# Nanobody mutants against a MerR family transcriptional regulator

Target, a MerR family transcriptional regulator from Pseudomonadota: MRIGELAEACDVSRDTLRFYEQRGLIAARRTANGYRDYPVEMVQLITYIKTAQRLGFSLGEISQHVGGLWQTSDPDQSVTQLLQDKLALIERRIDELQQLRSELLQRLTTTCPLRA

Starting nanobody (both chains numbered sequentially): QVQLVESGGGLVQAGGSLRLSCAASGRTSNIYGMGWFRQAPGKEREFVAAINLLTGITYYADSVKGRFTISRDNAKNTVYLQMNSLKPEDTAVYYCAARIFVELGGLYLLRLAYWGQGTQVTVSS

The two are predicted to dock like this:
């Protein structure tokens, strides 16, 4: 498929796809007539990149991790460790947000118990 | 249901070259990566080289960079390892491996799902 078709299939901009290509995460190939072409299976790889970004991984982290996955004989353990580390960061952020919520609730009860 | 068949191993003198082949047959549509691992007697299996079949991007172990080249045949489903400037420490059984996309915890990875039988490479001094 061409870059425009790929962008639409993955719900990303063409600029996003070019940025992924610059980072070495995807690559086009040439058809027999010289056009740039992407295998349809590229949709799965791009969906993976989008999912990792939604989980809070930077493109740099994704690129470094993907490169390492190709070089290990135990990719399942590598991904498990990566997810566990990200989960730990998320749990710390949840705790911080819960502390902030409690602080706001306390201020509401001490300065303005209820209006109306 | 993927079968991997290696060929091209053998005995070669130090400084020589060999070309390994790995042909994949069966349900190959799920294969998104292929590569080579090696295992010397008494050592753990180690990564040698891999190619991403979607992007064409290649990866090499530091010990083989500049000497080994992985490539893919235009006829599909066959990868090659050109091994130049061979050293006695390259002596090992070389295994072809194929990777499939597997989802783990919402992340995608390329699991080593299929392995060949191995081909012996012996480099004499």
């Amino acid at each position: 498929m061409r870059i425009g078709e790929l962008a639409e299939a993955c719900d990303v901009s063409r600029d996003t796809l070019r940025f992924y290509e610059q980072r070495g995460l995807i690559a086009a190939r040439r058809t027999a007539n010289g056009y740039r072409d992407y295998p349809v299976e590229m949709v799965q790889l791009i969906t993976y990149i989008k999912t990792a970004q939604r989980l809070g991984f930077s493109l740099g982290e994704i690129s470094q991790h993907v490169g390492g996955l190709w070089q290990t004989s135990d990719p399942d353990q590598s991904v498990t460790q990566l997810l566990q580390d990200k989960l730990a960061l998320i749990e710390r952020r949840i705790d911080e947000l819960q502390q902030l919520r409690s602080e706001l609730l306390q201020r509401l009860t001490t300065t303005c118990p209820l209006r109306a | 249901q993927v079968q991997l068949v290696e060929s091209g191993g053998g005995l070669v003198q130090a400084g020589g070259s060999l070309r390994l082949s790995c042909a994949a047959s069966g349900r190959t549509s799920n294969i998104y990566g292929m590569g080579w691992f090696r295992q010397a007697p008494g050592k753990e299996r180690e990564f040698v080289a891999a190619i991403n079949l979607l992007t064409g991007i290649t990866y090499y172990a530091d010990s083989v960079k500049g000497r080994f080249t992985i490539s893919r045949d235009n006829a599909k489903n066959t990868v090659y390892l050109q091994m130049n400037s061979l050293k006695p420490e390259d002596t090992a059984v070389y295994y072809c491996a194929a990777r499939i996309f597997v989802e783990l915890g919402g992340l995608y990875l390329l699991r080593l799902a299929y392995w060949g039988q191995g081909t012996q490479v012996t480099v004499s001094s």

All structures and outcomes here were computed, so they describe predicted rather than measured binding.

## 1. Mutant at positions 59, 104 and 106

Mutating tyrosine 59 to methionine, leucine 104 to isoleucine and glycine 106 to phenylalanine was predicted to impair binding. In the starting nanobody, Tyr59 (CDR2) had rested against target Gly67 and Trp70, while in CDR3 Leu104 met Val79 and Gly106 grazed Thr51. The mutant could not be placed reliably, and the start remained the incumbent.

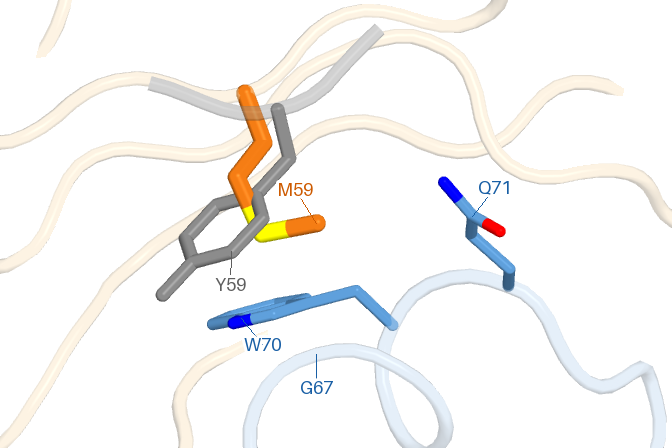
Tyrosine 59 to methionine near target Gly67, Trp70 and Gln71, with the old side chain gray, the new orange and target residues blue. In every panel, a dashed line is a polar contact in that particular model; a bond that most other predictions lack is treated as absent in the text.

## 2. Mutant at position 104

Leucine 104 to lysine left predicted binding essentially unchanged and was not kept. Packing against target Val79 gave way to a hydrogen bond with Thr80, perhaps an even trade.

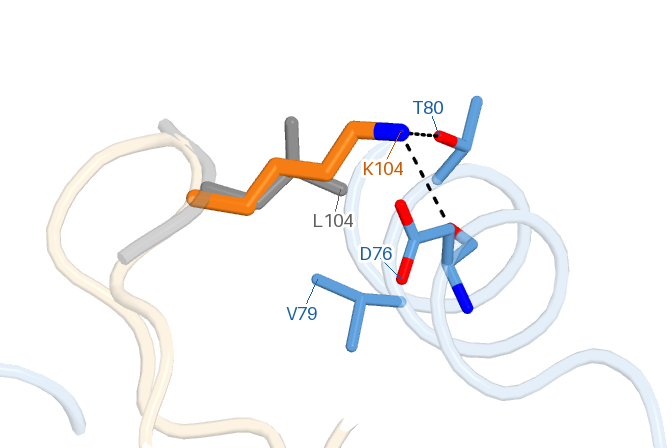
Leucine 104 to lysine, with target Asp76, Val79 and Thr80.

## 3. Mutant at positions 54, 55 and 110

Together, leucine 54 to tyrosine, threonine 55 to serine and leucine 110 to methionine were predicted to impair binding. The original residues had contacted target Glu41, Ile26 and Trp70, respectively. No dependable pose emerged to explain the loss, and the incumbent stood.

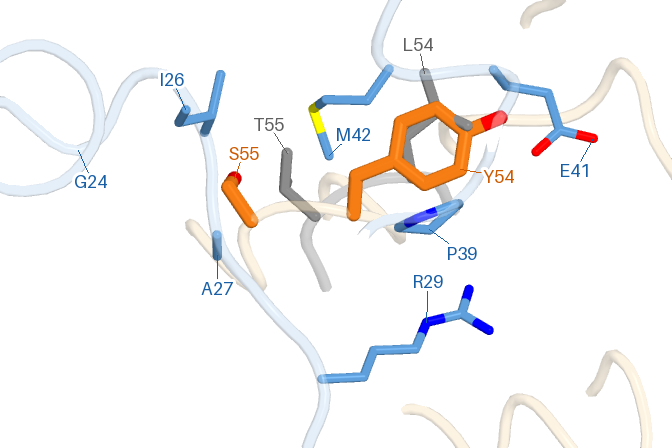
Leucine 54 to tyrosine and threonine 55 to serine, near target Ile26 and Glu41.

## 4. Mutant at positions 32, 54 and 57

Tyrosine 32 to tryptophan, leucine 54 to serine and isoleucine 57 to serine were predicted to impair binding severely and were discarded. Tyr32 (CDR1) had hydrogen-bonded to target Gln44 and, like Leu54, lain against Glu41; Ile57 had met Gly24. The serines removed nonpolar surface, but with the pose uncertain, no single cause could be assigned.

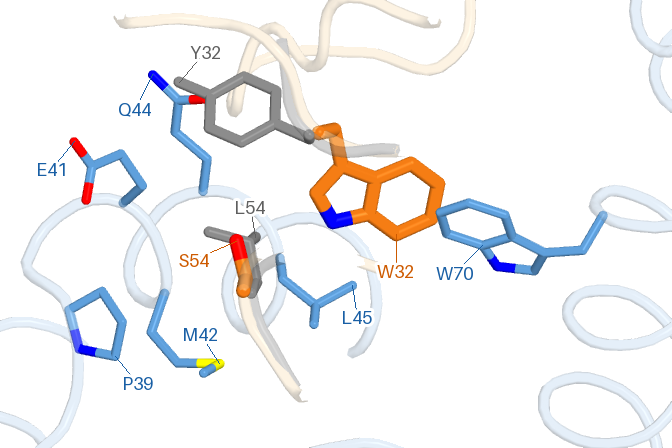
Tyrosine 32 to tryptophan and leucine 54 to serine, overlaid on the earlier pose near target Glu41 and Gln44.

## 5. Mutant at position 112

Leucine 112 to tyrosine was predicted to improve binding, giving a new incumbent. This CDR3 leucine had touched target Ser73 and Pro75; the tyrosine instead packed against Trp70 and hydrogen-bonded to its backbone, which a leucine side chain cannot do.

The pose also shifted. Nanobody Phe101, Arg111 and Trp115 gained contacts with target Glu41, Pro75 and Ser73, respectively, while Tyr32 lost its bond to Gln44, Phe47 left Trp70 and Leu54 left Glu41. The benefit may therefore have come partly from repositioning.

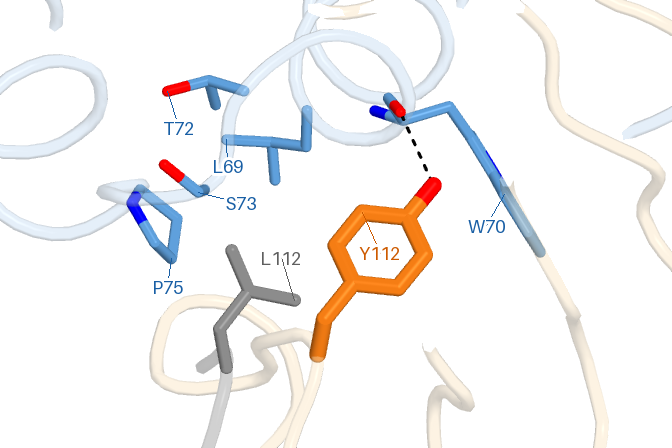
Leucine 112 to tyrosine, with target Trp70, Ser73 and Pro75.

## 6. Mutant at position 57

Changing isoleucine 57 to leucine was predicted to impair binding, so isoleucine stayed. Neither residue touched the target consistently in this pose. Nanobody Leu107 lost contact with target Tyr48, but the local contacts offered no explanation.

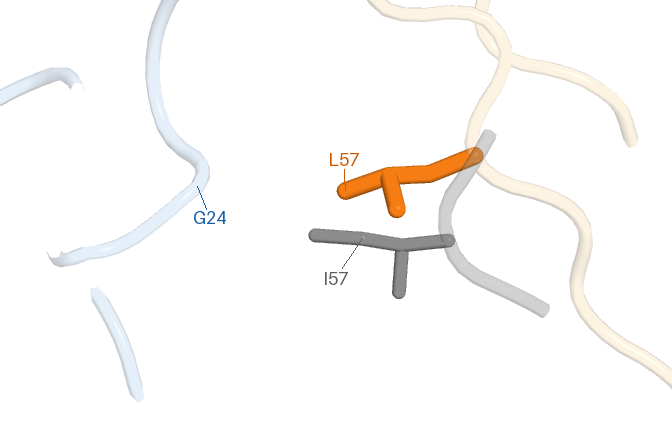
Isoleucine 57 to leucine, with target Gly24.

## 7. Mutant at position 52

Asparagine 52 to isoleucine was predicted to impair binding sharply and was rejected. Asn52 (CDR2) had lain against target Trp70, and the mutant found no convincing pose. A branched, nonpolar side chain may have fitted poorly beside the indole ring.

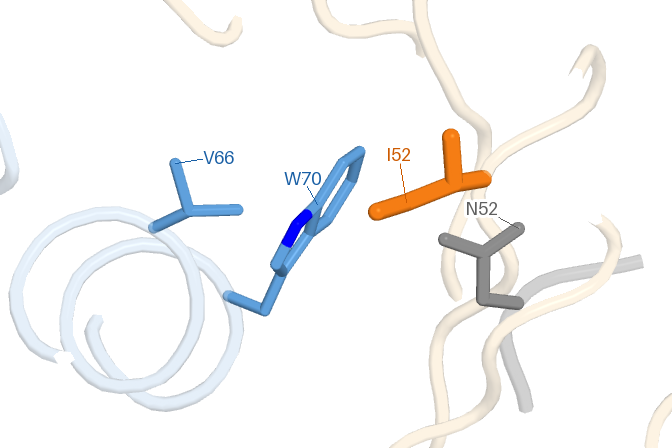
Asparagine 52 to isoleucine, with target Val66 and Trp70.

## 8. Mutant at positions 32, 55 and 101

Combining tyrosine 32 to leucine, threonine 55 to lysine and phenylalanine 101 to leucine was predicted to impair binding greatly. Two aromatic rings were removed: Tyr32 had packed against target Trp70, and Phe101 (CDR3) against Glu41 and Leu45. Thr55 had only skimmed Gly24, Ile26 and Ala27. The mutant's placement was unresolved, and the incumbent held.

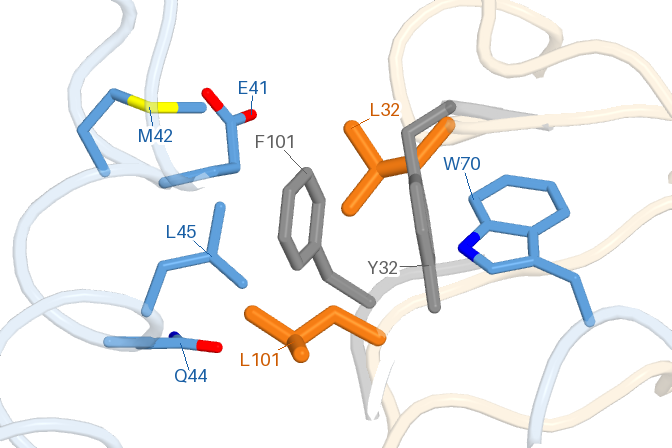
Phenylalanine 101 to leucine and tyrosine 32 to leucine, overlaid on the earlier pose near target Glu41, Leu45 and Trp70.

## 9. Mutant at position 51

With isoleucine 51 to asparagine, predicted binding was about the same, and the mutation was not adopted. Both residues only brushed target Trp70, suggesting that this CDR2 side chain contributed little directly.

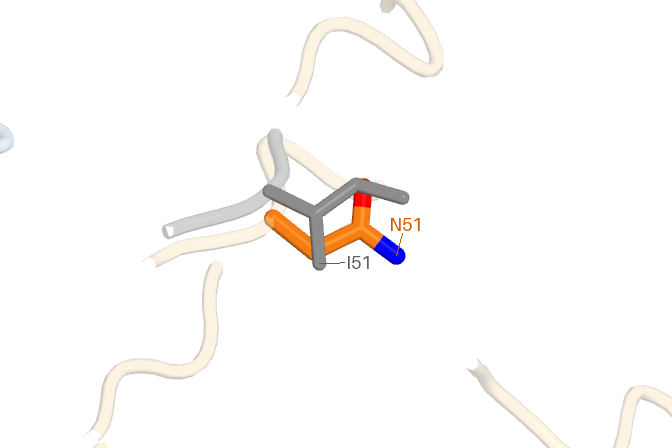
Isoleucine 51 to asparagine, with no target residue near enough to draw.

## 10. Mutant at positions 33, 52 and 107

Glycine 33 to threonine, asparagine 52 to aspartate and leucine 107 to aspartate were predicted to impair binding substantially and were dropped. Gly33 had grazed target Trp70, Asn52 had packed against it, and Leu107 had met Tyr48. Placing carboxylates against aromatic rings may have been costly, although no reliable pose was available to show this.

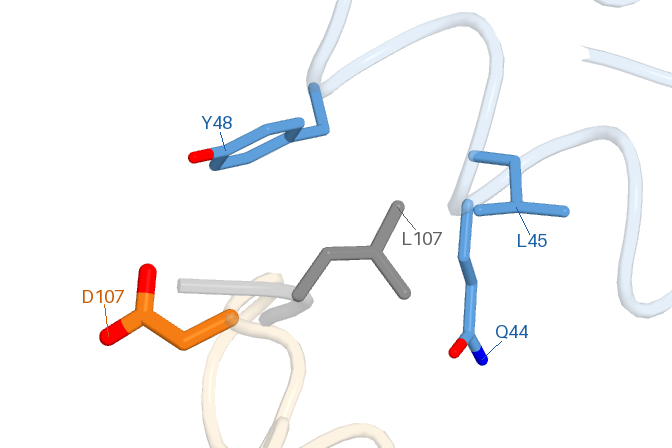
Leucine 107 to aspartate, overlaid on the earlier pose near target Gln44, Leu45 and Tyr48.

## 11. Mutant at position 101

On its own, phenylalanine 101 to leucine was predicted to impair binding severely, so the incumbent was retained. Without the ring that covered target Glu41 and Leu45, the nanobody had no well-defined pose. Leucine probably covered too little of this helical surface, and this mutation could have sufficed to explain mutant 8.

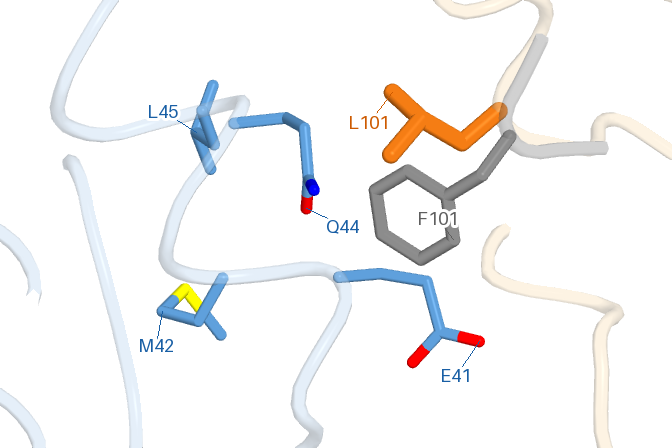
Phenylalanine 101 to leucine, with target Glu41, Met42, Gln44 and Leu45.

## 12. Mutant at position 33

Replacing glycine 33 with aspartate was predicted to impair binding markedly, and glycine was kept. This CDR1 residue had sat at the edge of target Trp70, and the mutant could not be positioned with confidence. There may have been little room for a side chain, consistent with the threonine in mutant 10.

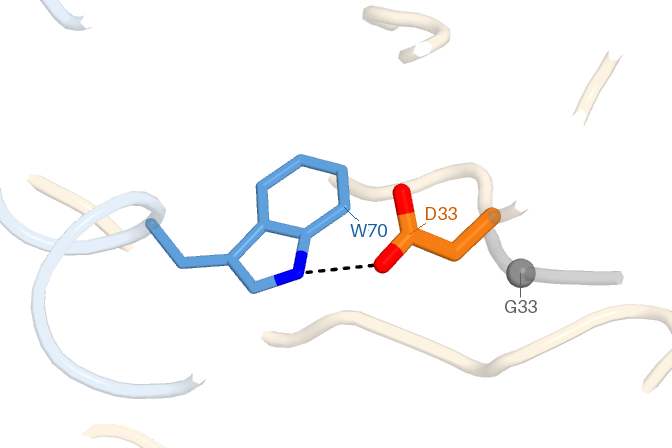
Glycine 33 to aspartate, with target Trp70.

## 13. Mutant at positions 54, 59 and 101

Leucine 54 to phenylalanine, tyrosine 59 to methionine and phenylalanine 101 to tryptophan were together predicted to impair binding greatly and were set aside. Leu54 had contacted target Met42, Tyr59 had met Gly67 and Trp70, and Phe101 had covered Glu41 and Leu45. The larger residues at 54 and 101 may have crowded that helix, but no trustworthy pose was obtained.

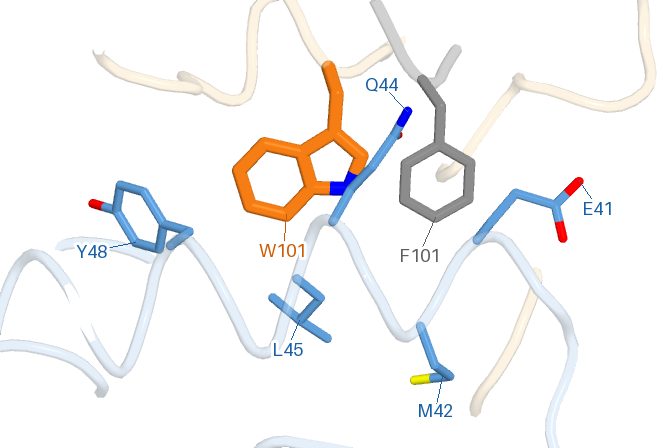
Phenylalanine 101 to tryptophan, with target Glu41, Leu45 and Tyr48.

## 14. Mutant at positions 56, 99 and 110

The mutant carrying glycine 56 to aspartate, arginine 99 to tyrosine and leucine 110 to proline was predicted to improve binding and became the incumbent. In CDR3, Arg99 had packed against target Trp70; Tyr99 did so too, while reaching Leu69 and hydrogen-bonding to the Trp70 backbone. Pro110 also met Leu69, whereas Leu110 had only grazed Pro75. Position 56 made no consistent contact before or after.

Elsewhere, nanobody Leu54 reached target Pro39 and Tyr108 reached Gln44, while Tyr59 left Gly67 and Leu107 left Tyr48. Better nonpolar coverage of Leu69 plausibly helped, though no mutation was isolated.

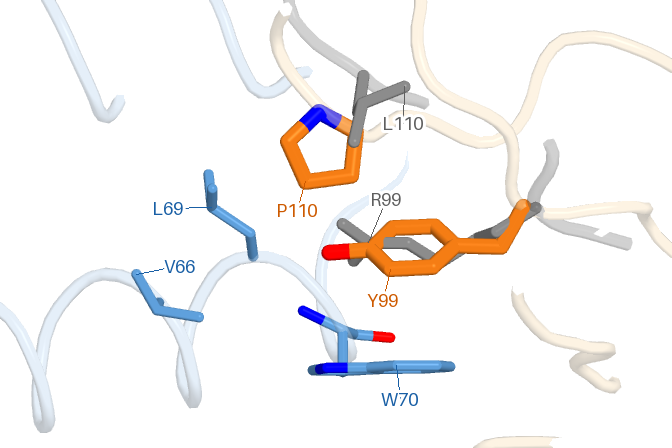
Arginine 99 to tyrosine and leucine 110 to proline, with target Val66, Leu69 and Trp70.

## 15. Mutant at positions 54, 99 and 101

Leucine 54 to glutamate, tyrosine 99 to leucine and phenylalanine 101 to tyrosine were predicted to impair binding and were not retained. Glu54 traded target Pro39 for Ala27 and a salt bridge with Arg29. Leu99 kept Trp70 packing but lost Leu69 and the backbone hydrogen bond, while Tyr101 kept Leu45 but lost Glu41 and Gln44. Nanobody Tyr32 also left Trp70. These losses apparently outweighed the salt bridge and the contacts gained by nanobody Tyr59 and Leu107.

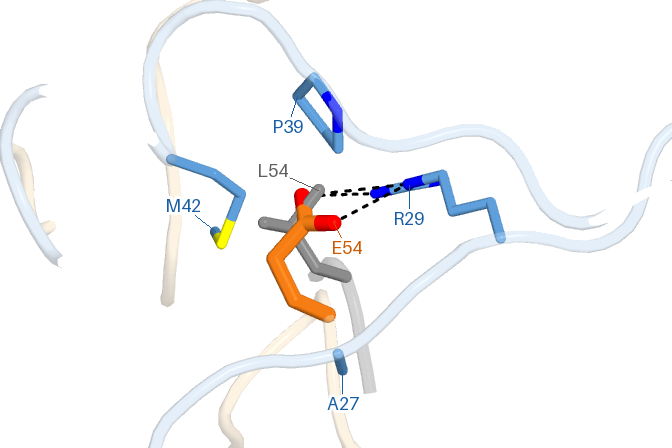
Leucine 54 to glutamate, with target Ala27, Arg29, Pro39 and Met42.

## 16. Mutant at positions 30, 109 and 112

Asparagine 30 to serine, leucine 109 to serine and tyrosine 112 to lysine were predicted to improve binding greatly, and all were carried forward. Ser30 (CDR1) grazed target Gln44 instead of Glu41. Ser109 merely skimmed Tyr48 and Val79, where leucine had packed against Tyr48. Lys112 only brushed Pro75, giving up the tyrosine's contacts with Trp70 and Thr72.

These lighter contacts did not explain the gain, which may have come from a shift in pose. Nanobody Tyr32 now packed against target Leu69 and formed a backbone hydrogen bond with Trp70, and Leu54 regained Glu41. Tyr99 lost Leu69 and its bond to Trp70, and Arg111 left Pro75.

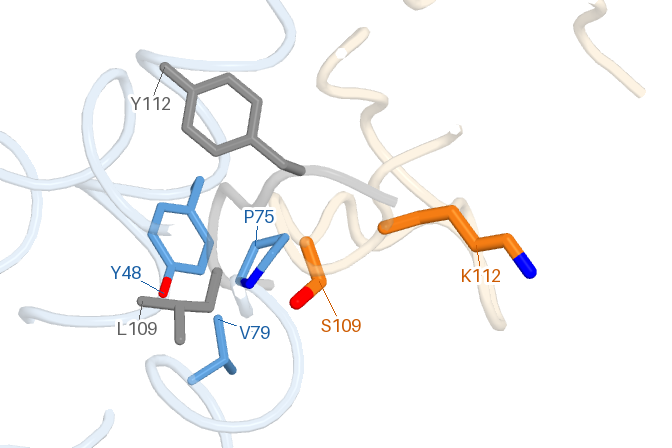
Tyrosine 112 to lysine and leucine 109 to serine near target Tyr48, Pro75 and Val79, with the old binder overlaid on the new pose.

## 17. Mutant at positions 54, 56 and 108

Leucine 54 to histidine, aspartate 56 to glycine and tyrosine 108 to asparagine were predicted to impair binding severely, leaving the incumbent in place. His54 kept target Glu41 and Met42 but lost Leu45. Glycine removed the salt bridge that Asp56 now made with target Arg29. Asn108 only grazed Gln44 and Tyr48, where tyrosine had packed against Gln44 and Thr47. Nanobody Tyr99 also left Thr72, and new Tyr48 contacts from Phe101 and Ser109 apparently did not compensate.

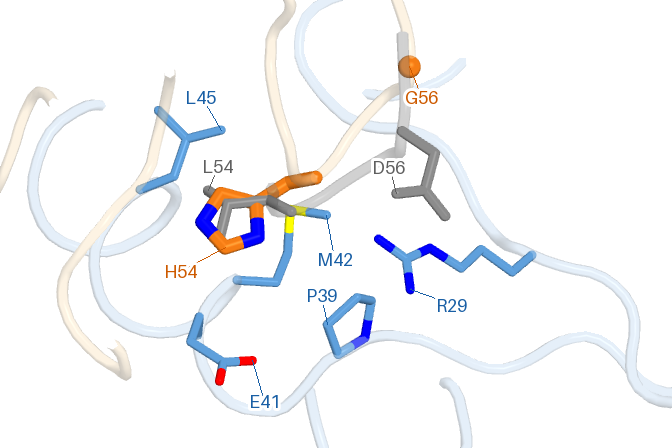
Leucine 54 to histidine and aspartate 56 to glycine, with target Arg29, Glu41, Met42 and Leu45.

## Final design and target preferences

Mutant 16 was the best overall, with a confidently modelled interface and predicted binding far better than the start. It carried Ser30, Asp56, Tyr99, Ser109, Pro110 and Lys112.

Final sequence: QVQLVESGGGLVQAGGSLRLSCAASGRTSSIYGMGWFRQAPGKEREFVAAINLLTDITYYADSVKGRFTISRDNAKNTVYLQMNSLKPEDTAVYYCAAYIFVELGGLYSPRKAYWGQGTQVTVSS

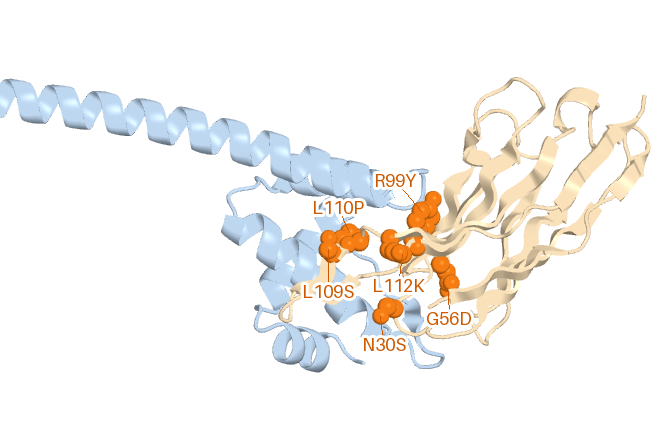
The final complex, with the target pale blue, the binder pale orange and side chains that differ from the start as orange spheres.

The predictions favored enclosing target Trp70 with aromatic nanobody residues (Tyr32, Tyr59, Tyr99) and small ones (Gly33, Ala50, Asn52). On the target helix spanning Glu41 to Tyr48, they favored nonpolar and aromatic packing from Leu54, Phe101 and Tyr108, with Pro110 bridging Tyr48, Leu69 and Val79. Framework Phe37, Phe47 and Trp115 covered the target loop from Gln71 to Ser73.

Charges were complementary at two sites: nanobody Arg111 paired with target Asp76, and nanobody Asp56 with target Arg29, possibly offsetting repulsion from nearby framework Arg72. Positions 51 and 104 tolerated the polar residues tried, and the final pose needed no extensive contact from 109 or 112.

The clearest mutations to avoid, each unfavorable alone in the predictions, were aspartate at 33, isoleucine at 52, leucine at 101 and, less severely, leucine at 57. Replacing Tyr32, Leu54 or Tyr59 also consistently accompanied poorer predicted binding, though only in combination with other mutations.